# Fitting a nanobody to the helical surface of an acyl carrier protein

The surface this nanobody covers lies mostly near the C-terminus of its target, an acyl carrier protein. There a helix presents several alanines and a phenylalanine, forming a low hydrophobic patch with acidic side chains along its border.

Target sequence: MAPISQMRASVTASVTASVTTSAPESVLDALSELLIERLEIPSDEVRASAPMRDLLTDSLMIVEMAVAVHDTLGITVGEEELRDATLAEFAAFVAARRTDG

Starting nanobody: ELQLVESGGGLVQAGGSLTVSCAASGFTISDYFMGWSRQAPGKERELVAGIFTSGGTGYADTVKGRFTISRDNAKNTLYLQMNSLKPEDTAMYYCARADWDNLLGGEWFGYWGQGTQVTVSG

Structure prediction before any mutation:
């Protein structure tokens, strides 16, 4: 069974004008890329179920990730959100906050 | 079987306080990322507070410092304490549970209650 992210990407390639990419999975991909590329975390450690505190093991990494999230996604996050969530939970929190009220 | 029932909404004056509750059944709230979302007339639904499975919390900037999310795992109930209320906080407030098993919908919260209305006057 193909992952839902692959199915959604396939739909985007076919009917791009009708699909909005505000879903948490696209935020998860962006966050994963920041962790791997900007913070140089090994890609095999960056899993949806991984606690963020296990990925961001010191205060400098937490600050760097908060800056990267703000620069890339426009969301201001605090240290507690970056320590207390799994990657999937943090992605959901960020994605939900990017929706205008 | 799965139910989220919000209560505690009402009319309150600006500067006042209100606590809304969400009684959950059919699942254990501490096993899921839970949140409070709100929708004001003419606006999109927005997440205002979330509580992670670890017990850690996160808030939207517009409510940070004024709102507190909490849960009572023995009562399987989620709470939102709202202080220093403003007319802009007027909205229907929904309790929500994340649904990691449904990746197609584009919504991280797959289950909602019917909401409880909070109206802030003045």
């Amino acid at each position: 069974m193909a992952p839902i992210s692959q199915m959604r990407a396939s739909v985007t390639a076919s009917v791009t004008a009708s699909v909005t990419t505000s879903a948490p999975e696209s935020v998860l991909d962006a966050l994963s890329e920041l962790l791997i590329e900007r913070l140089e975390i090994p890609s095999d450690e960056v899993r949806a179920s991984a606690p963020m505190r296990d990925l961001l093991t010191d205060s400098l990494m937490i600050v760097e990730m908060a800056v990267a999230v703000h620069d890339t996604l426009g969301i201001t996050v605090g240290e507690e959100e970056l320590r207390d969530a799994t990657l999937a939970e943090f992605a959901a929190f960020v994605a939900a906050r990017r929706t205008d009220g | 079987e799965l139910q989220l029932v919000e209560s505690g909404g009402g009319l309150v004056q600006a500067g006042g306080s209100l606590t809304v509750s969400c009684a959950a059944s059919g699942f254990t709230i501490s096993d899921y990322f839970m949140g409070w979302s709100r929708q004001a007339p003419g606006k999109e639904r927005e997440l205002v507070a979330g509580i992670f499975t670890s017990g850690g919390t996160g808030y939207a900037d517009t409510v940070k410092g004024r709102f507190t999310i909490s849960r009572d795992n023995a009562k399987n109930t989620l709470y939102l304490q709202m202080n220093s209320l403003k007319p802009e906080d007027t909205a229907m407030y929904y309790c929500a549970r994340a649904d990691w098993d449904n990746l197609l919908g584009g919504e991280w919260f797959g289950y909602w209650g019917q909401g409880t209305q909070v109206t802030v006057s003045g």

All structures and binding effects described here are computed, and only experiment could confirm them. Residues are numbered sequentially along each chain, without an antibody numbering scheme. Target residues are identified as such, and all others belong to the binder.

In the starting design, all three complementarity-determining regions (CDRs) meet the target. F33 of CDR1 rests on target A92 and F93. In CDR2, F52 reaches from target F93 to the acidic border, while T53 and S54 make hydrogen bonds to target E89 and D84, respectively. CDR3 lays W100 and W108 against the helix. The framework also takes part, with L47 on target F93 and A96, E44 against target D100, and D61 in a salt bridge with target R97.

Each step edits the best design so far and is compared with it.

## CDR1 and CDR2 around target F93

Step 1 makes F33W in CDR1, after which the predicted affinity for the target is far lower. F33 lies against target A92 and F93, whereas the tryptophan variant has no reliable modelled pose. Tryptophan preserves aromatic character but adds a second ring, and a plausible inference is that there is too little room for it so close to the helix. F33 stays.

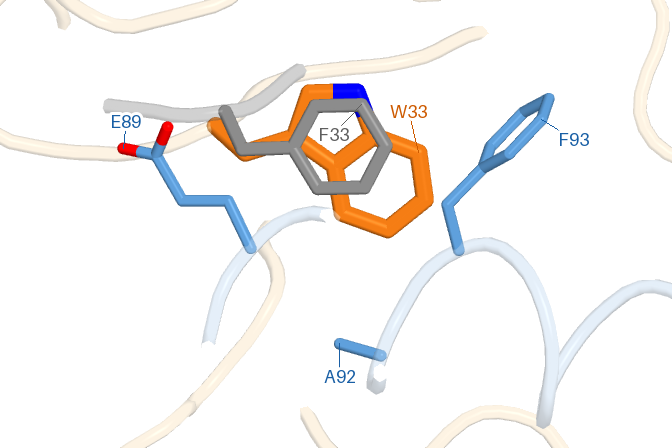
F33W beside target E89, A92 and F93, with the old side chain in gray, the new one in orange and target residues in blue. Here and below, any dashes link polar atoms that lie close in one sampled model; a bond that most other predictions lack is treated as absent in the text.

Step 2 makes G58D in CDR2, and all told the variant is expected to bind far more weakly. G58 only grazes target E81 and F93, and with aspartate the binder cannot be placed with confidence. A glycine with little contact may still matter for the space it leaves. Aspartate would fill that space and bring a negative charge near target E81, either of which could account for the loss. The edit is dropped.

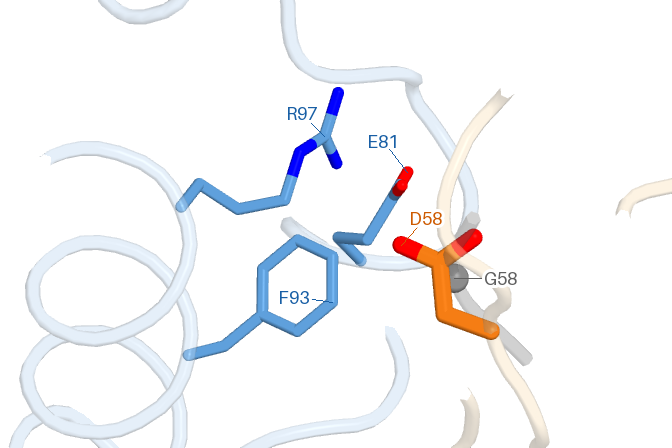
G58D with target E81, F93 and R97.

Step 3 combines S54V/Y59L in CDR2, and the predicted result for binding is a large loss. S54 hydrogen-bonds to the backbone of target D84, while Y59 lightly touches target E81, F93 and R97. Valine has no hydroxyl to make that bond, and leucine lacks the flat ring of tyrosine. The variant yields no dependable pose, and the two effects cannot be separated. Neither edit is kept.

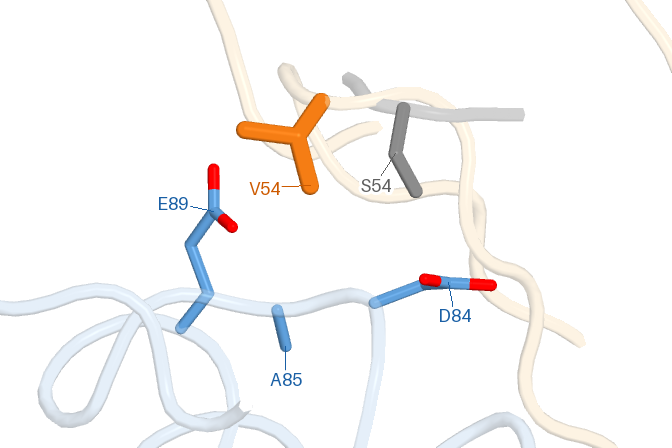
S54V with target D84, A85 and E89.

## CDR3 along the helix

Step 4 makes L104R, and its computed consequence for complex formation is negligible. L104 has no persistent target contact. Arginine, in a shifted pose, lies against target E25 and forms a salt bridge with it. An exposed ion pair must repay the cost of displacing water and restraining a flexible side chain, so this one may simply break even. The starting design remains the best design so far.

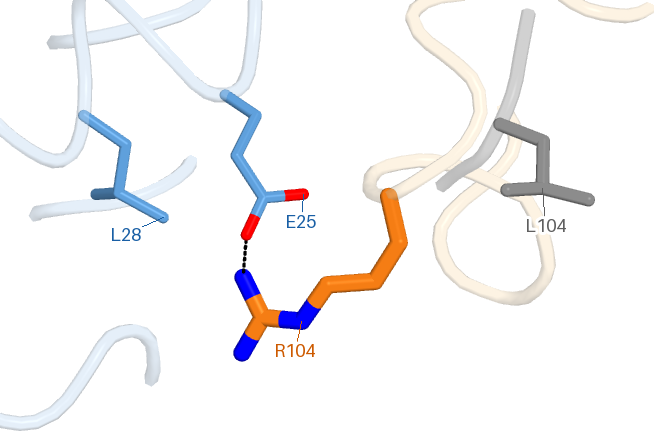
L104R with target E25 and L28, the old binder laid onto the new pose.

Step 5 makes W100L, which the prediction places above the best design so far. Tryptophan sits against target A88 and E89, and leucine keeps both partners as the pose adjusts. The contacts alone therefore do not explain the gain. Perhaps the smaller side chain covers the alanine methyl group and the nonpolar stem of the glutamate while letting the loop settle more comfortably. W100L is carried forward.

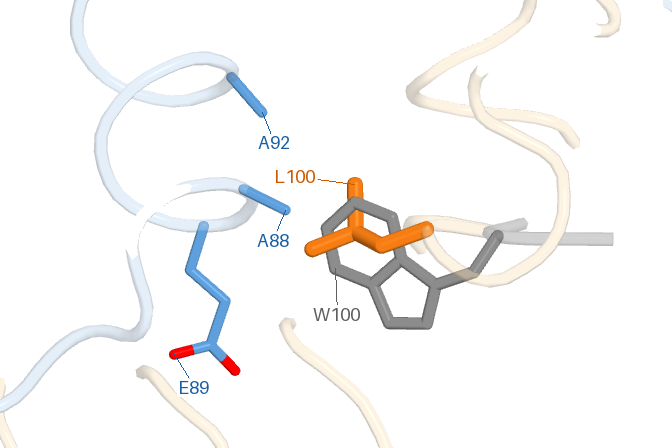
W100L with target A88, E89 and A92, the old binder laid onto the new pose.

Step 6 makes F109R, which, per the model, probably impairs recognition of the target. Neither side chain holds a steady target contact, but the pose moves and neighbouring W108 loses its packing against target P24. The effect appears indirect: phenylalanine may support the shape of CDR3 in a way that a charged side chain cannot. F109 is retained.

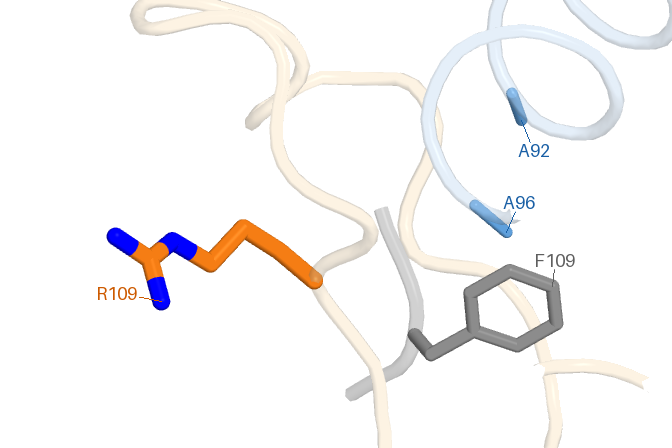
F109R with target A92 and A96.

Step 7 makes F109I, after which the predicted affinity is about the same. Isoleucine also has no lasting contact with the target, and as the pose shifts W108 comes away from target A92. Taken with the arginine result, this suggests that hydrophobic character matters more than an aromatic ring at position 109 in this design. The edit is not adopted.

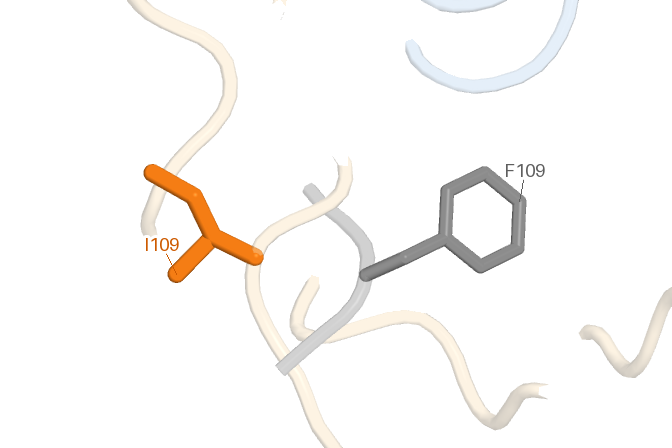
F109I, the old binder laid onto the new pose, with no target residue close enough to be drawn.

## CDR2 at the acidic border

Step 8 makes S54T, and all told the variant is predicted to bind more weakly. Threonine preserves the hydrogen bond to the backbone of target D84, and in the altered pose W108 even gains contact with target A95. These contacts do not account for the loss. Threonine and the valine tried earlier both branch at the beta carbon, which may be awkward in this part of the loop. S54 stays.

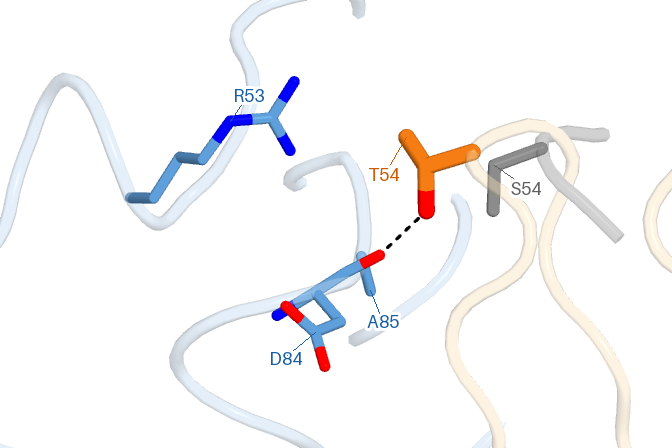
S54T with target R53, D84 and A85.

Step 9 makes G56R, and the computed verdict on binding is a large loss. G56 just brushes target D84, so arginine might seem well placed for a salt bridge, yet no convincing pose emerges. Glycine can adopt backbone angles that are costly for other residues, and it needs almost no room. Either property could outweigh a complementary charge. The edit is set aside.

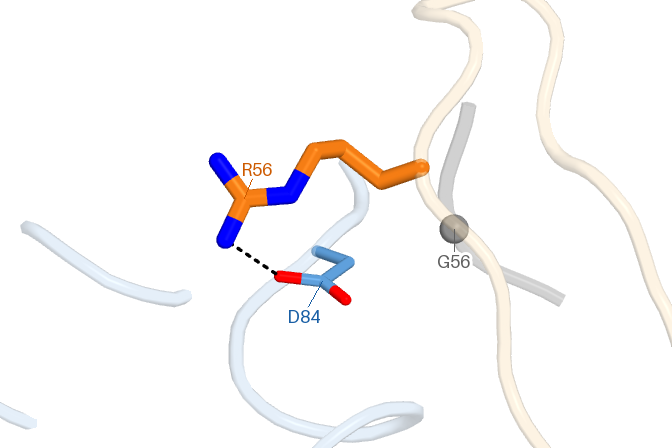
G56R with target D84.

Step 10 combines F52Y/T53V, and the predicted consequence for complex formation is a large loss. F52 contacts target E81, D84, A85, E89 and F93, but in the shifted pose tyrosine no longer reaches target E81 or F93. Valine at position 53 keeps the backbone hydrogen bond with target E89 and loses the one made by the threonine hydroxyl. The pair thus adds a polar group at a packing site and removes one that has a partner. Either change may be responsible, and neither is kept.

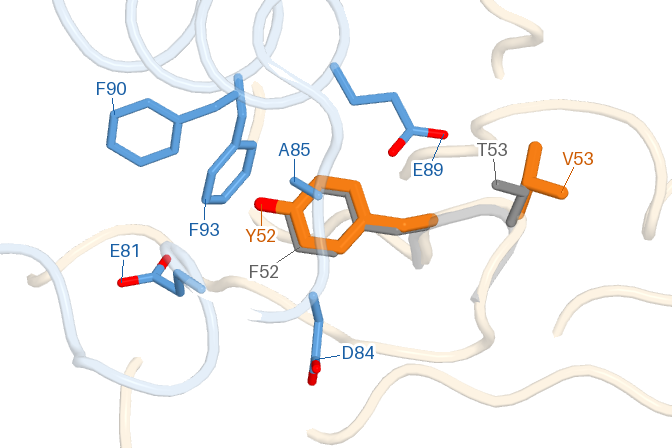
F52Y/T53V with target E81, D84, A85, E89, F90 and F93.

## The margins of CDR2 and CDR3

Step 11 combines G56N/Y111F, which the prediction places far below the best design so far. G56 lies at the edge of target D84, Y111 in CDR3 has no sustained target contact, and the variant has no trustworthy pose. The earlier result with G56R makes loss of the glycine a reasonable suspect, although a contribution from Y111F cannot be excluded. Both edits are dropped.

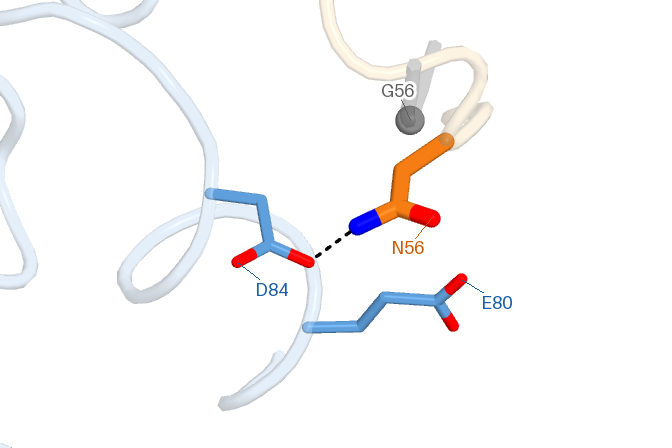
G56N with target E80 and D84.

Step 12 makes L104S in CDR3, which, per the model, probably enhances recognition of the target. Leucine has no steady partner, and serine only skims target E25 in a shifted pose. So light a contact is unlikely to explain the gain by itself. A small polar residue may suit this marginal position better than either leucine or the long arginine, although arginine was tried before W100L was in place. L104S is carried forward with W100L.

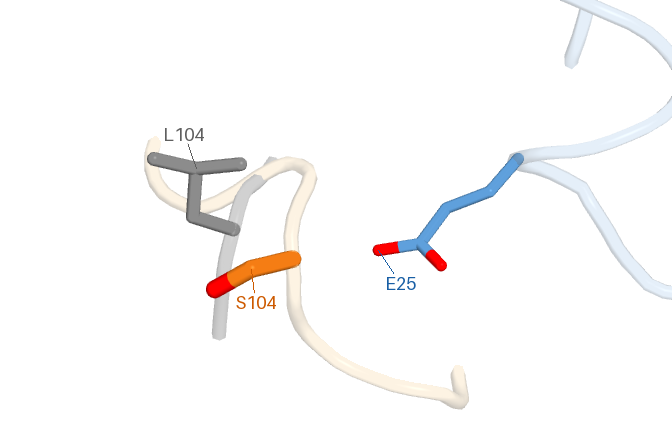
L104S with target E25.

Step 13 makes G56A in CDR2, after which the computed affinity is far lower. The glancing contact with target D84 gives way to a complex that cannot be modelled reliably. Alanine adds only a methyl group, so neither charge nor great bulk is needed to cause the loss. Every replacement tried at position 56 is consistent with a need for the backbone freedom or minimal size of glycine. G56 stays.

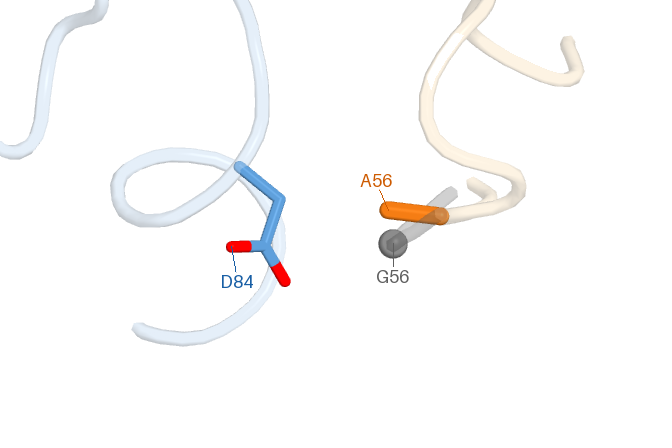
G56A with target D84.

## The aromatic centre of the interface

Step 14 combines F33A/G58F, and all told the variant is expected to bind far more weakly. F33 now covers target E89, A92 and F93, of which alanine retains only E89. The new ring at position 58 packs against target E81 and F93, and T53 gains packing with target E89. However, the pose changes, L47 leaves target F93 and A96, and F52 also loses target F93. A ring added in CDR2 apparently does not make up for one removed from CDR1, and it may itself displace its neighbours. Neither edit is kept.

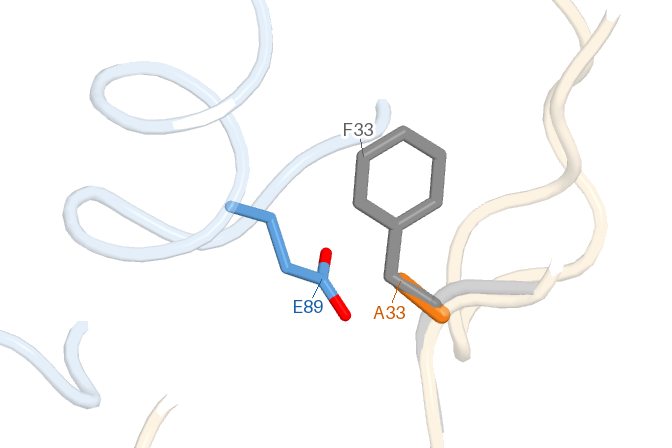
F33A with target E89, the old binder laid onto the new pose.

Step 15 combines F33N/F52L, and the predicted result for binding is a large loss. Both original rings meet target E89 and F93, and without them the binder finds no well-defined pose. Asparagine is smaller and polar, while leucine remains hydrophobic but offers no broad, flat face. Loss of aromatic packing is a likely cause, though the share of each edit is unknown. Both phenylalanines stay.

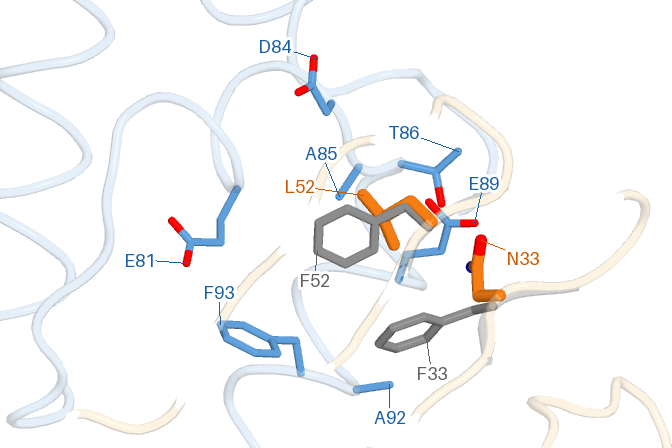
F33N/F52L with target E81, D84, A85, T86, E89, A92 and F93, the variant laid onto the earlier design's pose.

## The flanks of the hydrophobic patch

Step 16 combines T57L in CDR2 with W108Y in CDR3, and the predicted consequence of T57L/W108Y for complex formation is a gain. Position 57 only brushes target E80 and E81, before and after. W108 rests on target P24, A91 and A92, whereas tyrosine lies against target L28, A91, A92 and A95 and hydrogen-bonds to the backbone of target L28.

As the pose shifts, L103 meets target L28, F109 meets target A92, and L47 forms a backbone-to-backbone hydrogen bond with target A96. Tyrosine plausibly suits this site because its ring can cover the alanines while its hydroxyl reaches a backbone partner. Neither edit is tested alone, however, so the gain belongs to the pair, and both are carried forward.

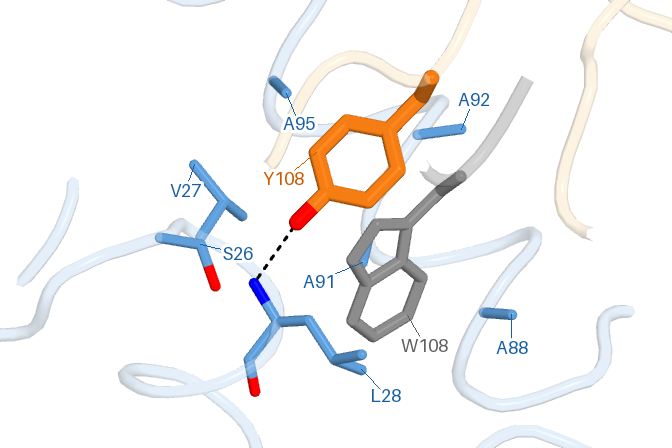
W108Y with target S26, V27, L28, A88, A91, A92 and A95.

Step 17 combines N102L/F109M in CDR3, which the prediction places below the best design so far. Position 102 has no steady target contact with either side chain. F109 now rests on target A92 and A96, but methionine only grazes the latter. In the shifted pose L103 gains target A92, while Y108 loses both its hydrogen bond to target L28 and its packing against target A91. Flexible methionine may brace the loop less well than a ring, though N102L could also disturb it. Neither edit is kept.

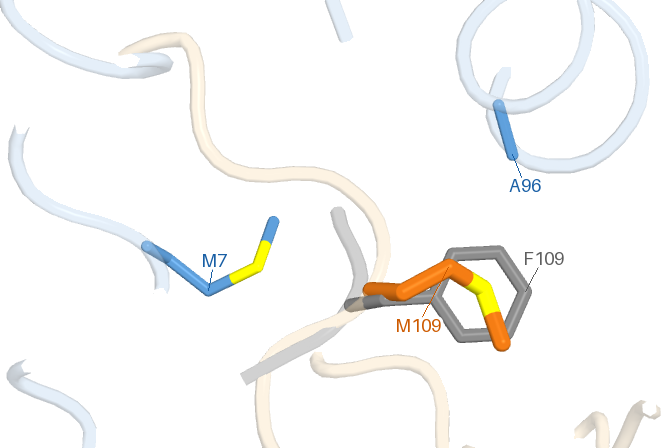
F109M with target M7 and A96, the old binder laid onto the new pose.

## The interface as a whole

The best design overall is the variant from step 16, which carries T57L/W100L/L104S/W108Y. It is predicted to bind far better than the starting design, and its interface is modelled with confidence.

Final sequence: ELQLVESGGGLVQAGGSLTVSCAASGFTISDYFMGWSRQAPGKERELVAGIFTSGGLGYADTVKGRFTISRDNAKNTLYLQMNSLKPEDTAMYYCARADLDNLSGGEYFGYWGQGTQVTVSG

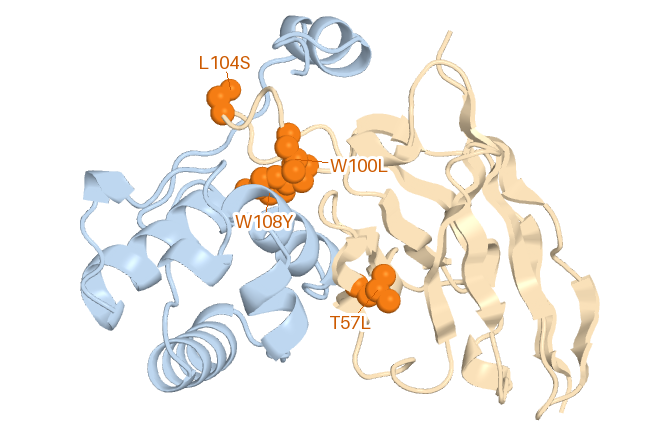
The whole final complex, with the target in pale blue, the binder in pale orange and side chains that differ from the start as orange spheres.

The predictions favor a binder that covers the target's hydrophobic helix face with closely fitted side chains. Phenylalanines at 33 and 52, supported by framework L47, gather around target F93. In CDR3, leucine is preferred to tryptophan at 100, over target A88 and E89, while L103, Y108 and F109 extend the cover from target L28 to target A96. The preference for Y108 is established only together with L57.

At the acidic border, the favored design keeps the hydroxyl groups of T53 and S54 for hydrogen bonds to target E89 and the backbone of target D84. It also keeps glycines at 56 and 58, and places a small polar serine at the CDR3 margin, position 104.

The predictions argue against enlarging F33, giving up the central phenylalanines, putting a beta-branched residue at 54, adding a side chain at 56 or 58, or placing arginine at 109. Despite the target's acidic residues, arginine brings no predicted benefit at 104 and a large penalty at 56. On this surface they favor close nonpolar packing and well-placed hydrogen bonds over added charge.